A methionine on a helix of GMP synthase from Bacilli offers a binder something greasy to grip amid charged neighbours. Here a 92-residue minibinder is modelled against that site. Every structure and outcome below is a computed prediction, untested by experiment.

Target: MKMNVLQHSIHEGIGLIGEWAENNGYEVNVYQAANNNVKLPEVIDTDMLVVLGGPMSVNDDEEWIVKERELIRGMLMAHKSYLGICFGAQQLSKTLGGDVSSCPKEVGWGEVKRLSNIIPGVPEKLDVLHWHGEQFRLPTEATPLFSSPLVENQGFIINENAIGLQFHLEMNEAGVREVVENDSKFIKGNKLKQSAADILKHKIPEMNKQALFAMLDYIKD

Starting binder: MPNLDAPVIVFFANGDTQEMTLRKVVALGAQGFERQLRRNPTAPYPPGVRRARDVETGEEYEITLRLHPTAESLSYTIEINGELIVSREVER

Folding the sequences together gives this model.
């Protein structure tokens, strides 16, 4: 089984997804996809596609962003497993005709509520890491999975095999430190009103790993 | 028989297009249909329809996937403009 991972920043890696992949017999291949010269994997060579976050907007005028959506579309046509995080969730929505636009900036730890019980093992509430200033509209085909008070659409699933999450469950403590240290200016003006120190002091809830793994278990072949 | 190696523009519901060979459209459709059947073999599957246009000639294609259950077996077909391209028996 092959998990191909599209990474857009050296500071936003696969995190806990890598642990799940190892435990489930997936060979992980990481592609530095924010580059017009990188050859993306083919659908036939991909059992699960993971598209991570990044500092760009899906609305930026870059060829690689469009090429990435072409791969995502092929995965959807083949009904293969997909997990998109932040930027990757927005790419999934946009591939299916959703829109991506500005929202109240959320940076730090905040609660999301489950909107559907379709995925076993996902609790009704999660305390998750937010790091975004854009939101997606749900594609017509989507089942909504999560919401927050400030941003209605926080997660969705398509065809029981493709999940988009606006928030982060994949980051371990090192990952949280990495994003805080390398994008600290983004914290300013966020609506959760958390400082870098507040974010770093917060313990990562153990339920977040369990929820992430439950979602990966649900979409895997 | 359509030329399966022909480059085509595939049309999606959101108005996007994507260039690929007609062979790739058929292969992705077949793979997707077989994966859905493995996950949920008893669900109803209406015909799947995809539209494409030949890049050079402008010829329009309608690619249709249909499930054909019988008392003994399960099979599916893929047709392009009504011409049979794939006929495959699905392992249960």
């Amino acid at each position: 089984m092959k998990m191909n991972v599209l990474q857009h920043s050296i500071h936003e890696g696969i995190g806990l997804i890598g642990e799940w992949a190892e435990n489930n017999g997936y060979e992980v291949n990481v592609y530095q996809a924010a580059n017009n010269n990188v050859k993306l994997p083919e659908v036939i060579d991909t059992d699960m596609l993971v598209v991570l976050g990044g500092p760009m907007s899906v609305n930026d005028d870059e060829e690689w962003i469009v090429k990435e959506r072409e791969l995502i579309r092929g995965m959807l046509m083949a009904h293969k497993s997909y997990l998109g995080i932040c930027f990757g969730a927005q790419q999934l929505s946009k591939t299916l005709g959703g829109d991506v636009s500005s929202c109240p900036k959320e940076v730090g730890w905040g609660e999301v509520k489950r909107l559907s019980n379709i995925i076993p093992g996902v609790p009704e509430k999660l305390d998750v890491l937010h790091w975004h200033g854009e939101q997606f509209r749900l594609p017509t085909e989507a089942t909504p999975l999560f919401s927050s008070p400030l941003v209605e659409n926080q997660g969705f699933i398509i065809n029981e095999n493709a999940i988009g999450l606006q928030f982060h469950l994949e980051m371990n403590e090192a990952g949280v430190r990495e994003v805080v240290e390398n994008d600290s200016k983004f914290i300013k003006g966020n609506k959760l009103k958390q400082s870098a120190a507040d974010i770093l002091k917060h313990k990562i809830p153990e339920m977040n790993k369990q929820a992430l793994f439950a979602m990966l278990d649900y979409i895997k072949d | 028989m359509p030329n399966l190696d022909a480059p085509v523009i595939v049309f999606f519901a959101n108005g996007d297009t994507q260039e690929m060979t007609l062979r790739k459209v058929v292969a992705l459709g077949a793979q997707g249909f077989e994966r859905q059947l493995r996950r949920n073999p008893t669900a109803p599957y209406p015909p799947g329809v995809r539209r494409a246009r030949d890049v050079e000639t402008g010829e329009e294609y309608e690619i249709t996937l249909r499930l054909h259950p019988t008392a003994e077996s399960l099979s599916y077909t893929i047709e392009i403009n009504g011409e049979l391209i794939v006929s495959r028996e699905v392992e249960r």

The binder's Phe12 rests against that methionine, target Met77, and against target Arg73. Does changing phenylalanine 12 to glutamine leave binding increased, decreased or unchanged?

Result: Predicted binding is greatly decreased, and no reliable pose emerges. A polar amide probably cannot replace the ring's broad packing surface.

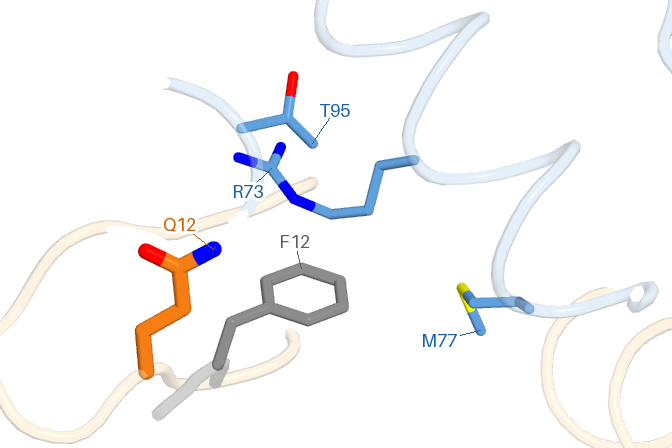
Phenylalanine 12 to glutamine, overlaid on the earlier pose, with the old side chain gray, the new one orange and target Arg73, Met77 and Thr95 blue. Each close-up shows one of several predicted models, with close polar atoms joined by dashes; the text follows the consensus of the predictions, so the two can differ.

Gly15, in the binder's second strand, makes no steady target contact. If we change glycine 15 to aspartate, does the binder hold on any differently?

Result: Yes, its predicted hold is far weaker and its placement uncertain. Contacts don't explain this, though the fold may need glycine's flexibility.

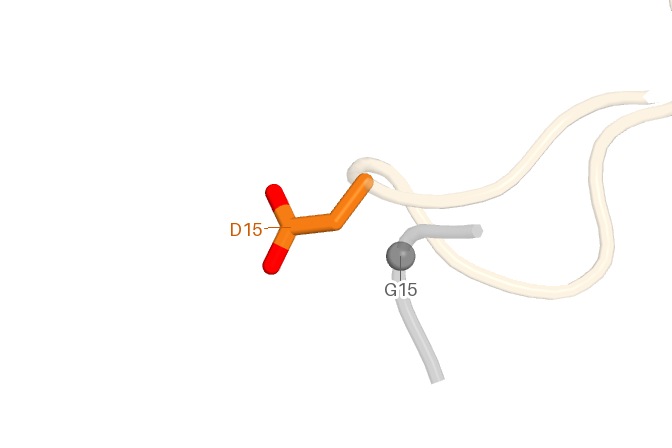
Glycine 15 to aspartate, overlaid on the earlier pose.

From the binder's helix, Arg39 hydrogen-bonds to the backbone of target Ile219 and Lys220. Is the interaction likely to be reinforced by changing arginine 39 to glutamine?

Result: No, it is predicted to be badly undermined, with no convincing pose. Glutamine may lack the reach or charge to engage that backbone.

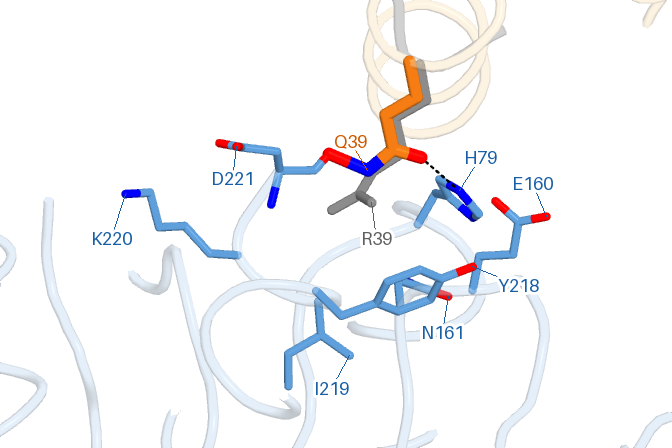
Arginine 39 to glutamine, near target Tyr218, Ile219 and Lys220.

A turn earlier, binder Arg35 hydrogen-bonds to the target's His79 backbone, touches its Lys80 and forms a salt bridge with its Asp221. Is binding gained or reduced by changing arginine 35 to histidine?

Result: Reduced, in the prediction. Histidine keeps the His79 and Lys80 contacts, but both this position and binder Arg38 lose their salt bridges to Asp221, the likely cost.

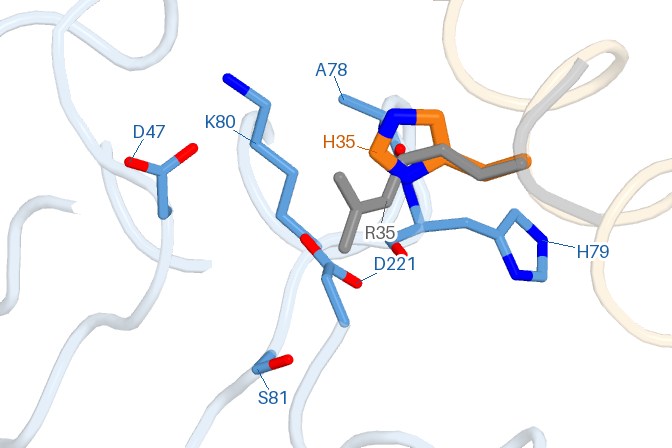
Arginine 35 to histidine, near target His79, Lys80 and Asp221.

Asp16, on the binder's second strand, pairs with target Arg73. Could changing aspartate 16 to histidine weaken the interaction?

Result: Yes, it is expected to weaken it severely. No dependable pose remains, plausibly because histidine offers Arg73 no negative charge.

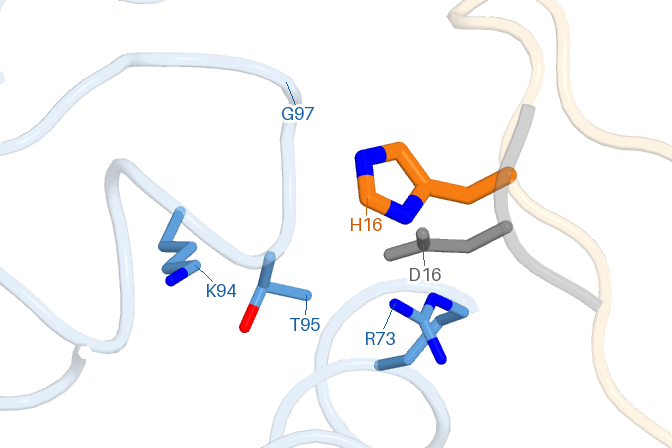
Aspartate 16 to histidine, near target Arg73, Lys94 and Thr95.

Arg50, on the binder's third strand, lies against target Met77. What is the verdict on arginine 50 to tyrosine?

Result: Predicted to be strongly beneficial, this replaces the starting binder as the best design so far. Tyrosine also touches Met77, and an aromatic ring probably suits methionine better than a charged side chain does. Elsewhere, binder Asn14 gains hydrogen bonds to target Arg73 and the Lys94 backbone, and binder Asp16 pairs with target Arg69, while binder Gln18 loses its bond to Arg73.

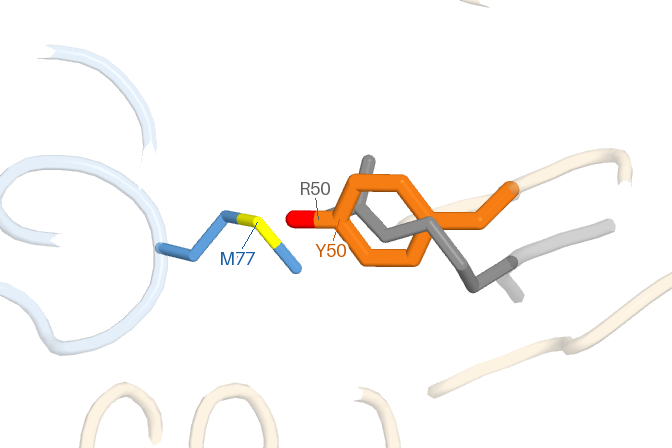
Arginine 50 to tyrosine, beside target Met77.

The binder's helical Phe33 has no steady target contact, and its loop residue Asn40 only grazes target Glu160. Do phenylalanine 33 to alanine and asparagine 40 to arginine together increase binding, decrease it or leave it unchanged?

Result: Predicted binding increases, and both changes carry forward. Arg40 lies against Glu160 and forms a salt bridge with it. That is a plausible cause, but neither change is tried alone.

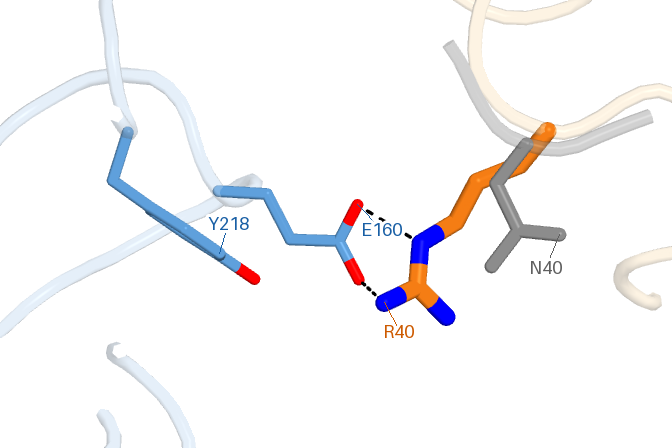
Asparagine 40 to arginine, near target Glu160 and Tyr218.

Binder Arg39 now hydrogen-bonds to the backbone of target Glu160 and Tyr218. If we change arginine 39 to histidine, does the grip differ?

Result: Yes, the modelled grip loosens, so arginine stays. Histidine finds no lasting contact, suggesting that, like glutamine, it lacks the necessary length or charge.

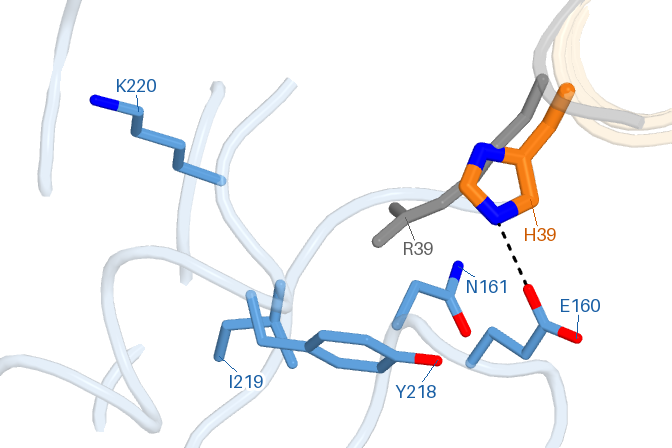
Arginine 39 to histidine, near target Glu160 and Tyr218.

Binder Arg40 pairs with target Glu160, while binder Tyr50 meets target Met77. Are arginine 40 to tyrosine and tyrosine 50 to arginine, made together, likely to reinforce the interaction?

Result: No, they are predicted to undermine it greatly. Tyr40 trades the salt bridge for a hydrogen bond, and Arg50 still touches Met77. Undoing the earlier gain at position 50 probably contributes, though the two effects cannot be separated here.

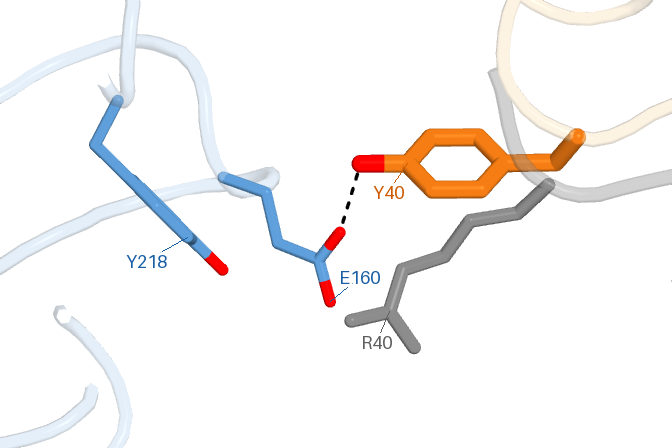
Arginine 40 to tyrosine, near target Glu160 and Tyr218.

The binder's loop residue Asn14 bonds to target Arg73 and the Lys94 backbone and touches target Thr95. On the binder's helix, Gln36 leans on target His79. Is binding gained or reduced with asparagine 14 to lysine plus glutamine 36 to arginine?

Result: Predicted binding is sharply reduced, without a trustworthy pose. Extra positive charge near the target's basic residues may be responsible, through either change or both.

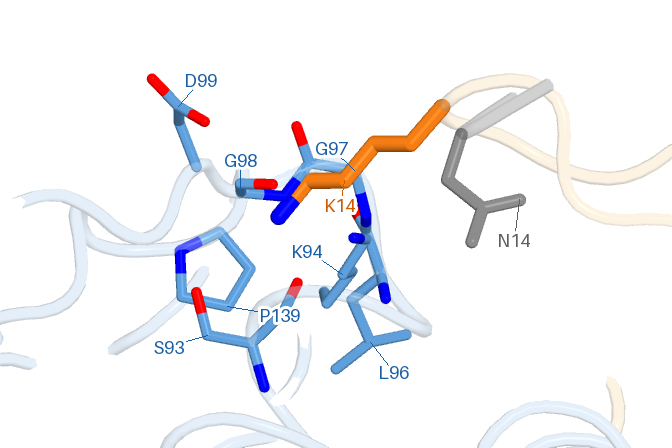
Asparagine 14 to lysine, overlaid on the earlier pose near target Lys94, Leu96 and Gly97.

In the best design so far, Asn14 still meets target Arg73, Lys94 and Thr95. Could changing asparagine 14 to serine weaken the interaction?

Result: Unlikely; computed binding stays similar, and asparagine is retained. Serine merely brushes target Thr95, Leu96 and Gly97, so asparagine's hydrogen bonds appear dispensable. Binder Phe12 also regains contact with target Met77, which may compensate.

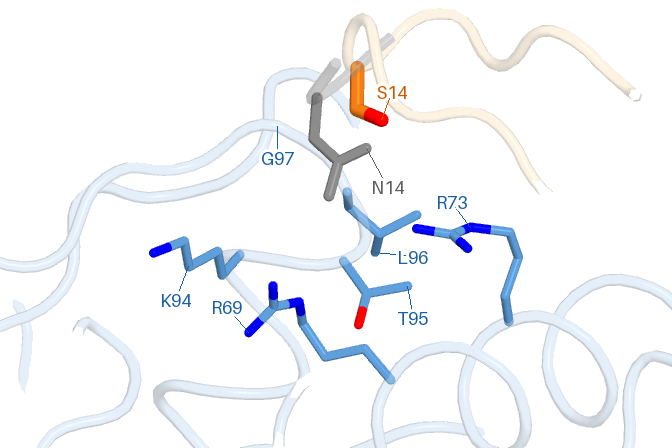
Asparagine 14 to serine, near target Arg73, Lys94, Thr95, Leu96 and Gly97.

Binder Asn14 starts from those same contacts, while Val25 on the binder's helix scarcely reaches target Met77. What is the verdict on asparagine 14 to glutamine with valine 25 to tryptophan?

Result: Highly detrimental in the prediction, with no settled pose. Bulky tryptophan may crowd the interface, but the longer glutamine could also be at fault.

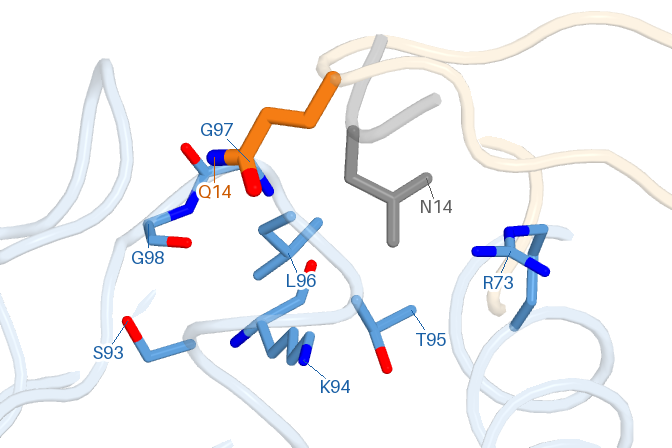
Asparagine 14 to glutamine, overlaid on the earlier pose near target Arg73, Lys94 and Thr95.

Binder Arg35 now bonds to the target's Ala78 backbone, touches its His79 and like-charged Lys80, and pairs with its Asp221. Does changing arginine 35 to glutamine leave binding increased, decreased or unchanged?

Result: Decreased, as modelled. Glutamine touches His79 and bonds to the Asp221 backbone but, like histidine, makes no salt bridge. Positive charge seems worthwhile here despite the nearby lysine.

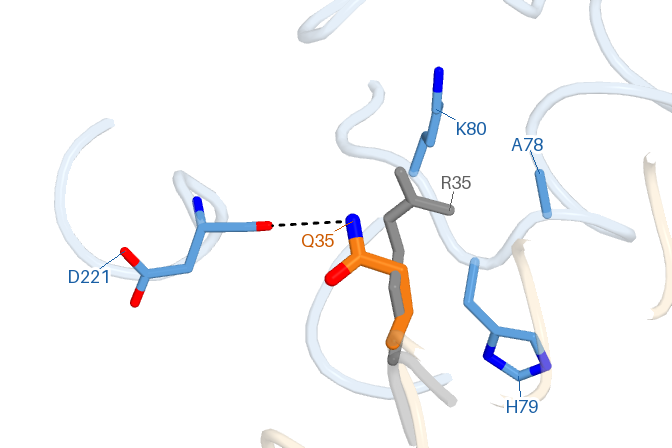
Arginine 35 to glutamine, near target Ala78, His79, Lys80 and Asp221.

Binder Arg40 has its salt bridge to target Glu160. If we change arginine 40 to isoleucine, does the binder hold on differently?

Result: Yes, it is predicted to hold far less well, and its position becomes unclear. The missing bridge is probably only part of the reason, since the original asparagine also lacks it. A branched, nonpolar side chain may suit this loop poorly.

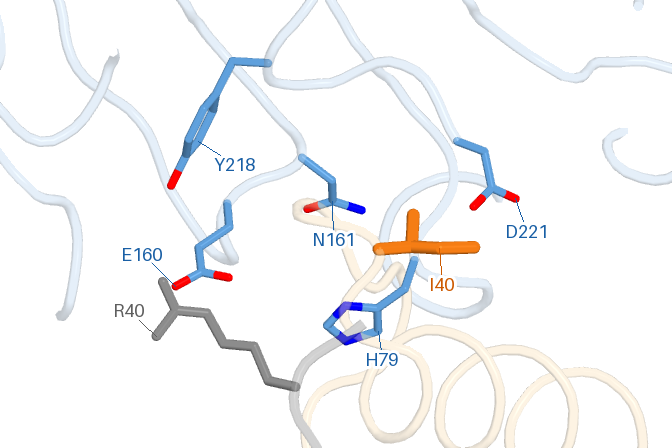
Arginine 40 to isoleucine, overlaid on the earlier pose near target Glu160 and Tyr218.

Gln31, on the binder's helix, sits against target Ala78. Is the interaction likely to be reinforced by changing glutamine 31 to methionine?

Result: Yes, it is predicted to be reinforced, and the change is kept. Methionine reaches target Ile44 as well as Ala78, while binder Phe12 and Leu28 gain contacts with target Met77 and Gly74, respectively. Broader hydrophobic packing probably outweighs binder Asn14's lost bonds to target Arg73 and Lys94.

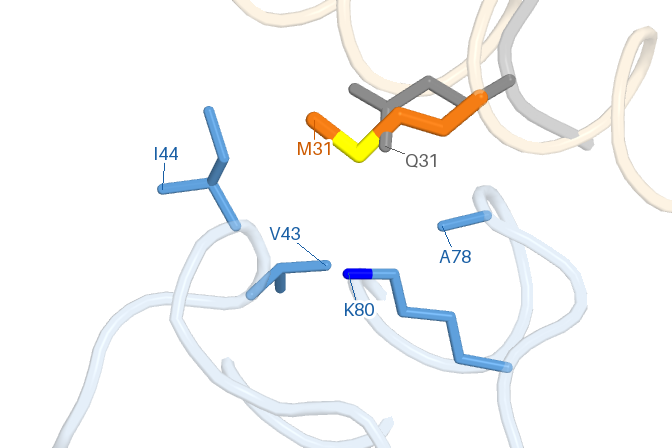
Glutamine 31 to methionine, near target Val43, Ile44 and Ala78.

The best design overall combines glutamine 31 to methionine, phenylalanine 33 to alanine, asparagine 40 to arginine and arginine 50 to tyrosine. It is predicted to bind far better than the starting binder, with a confidently modelled interface.

Final binder: MPNLDAPVIVFFANGDTQEMTLRKVVALGAMGAERQLRRRPTAPYPPGVYRARDVETGEEYEITLRLHPTAESLSYTIEINGELIVSREVER

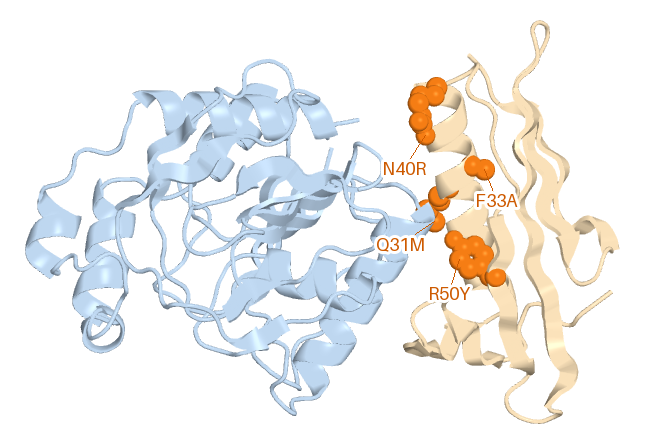
The final complex, with the target pale blue, the binder pale orange and the changed side chains as orange spheres.

The predictions favor a binder that surrounds target Met77 and its neighbours with aromatic and hydrophobic side chains: Phe12, Leu28, Met31 and Tyr50. Around that patch they favor complementary charges, with binder Asp16 facing target Arg73 and binder Arg35 facing target Asp221, plus a long arginine at binder position 39 to reach the target's backbone. Arginine also looks preferable at binder position 40, although its salt bridge is not among the final contacts.

On the binder, the predictions argue against shortening or neutralising those arginines, removing the charge at 16, putting a polar amide at 12 or replacing Gly15 with aspartate. Position 14 accepts small, polar asparagine or serine. Longer residues there, tryptophan at 25 and arginine at 36 deserve caution, though each appears only alongside another change.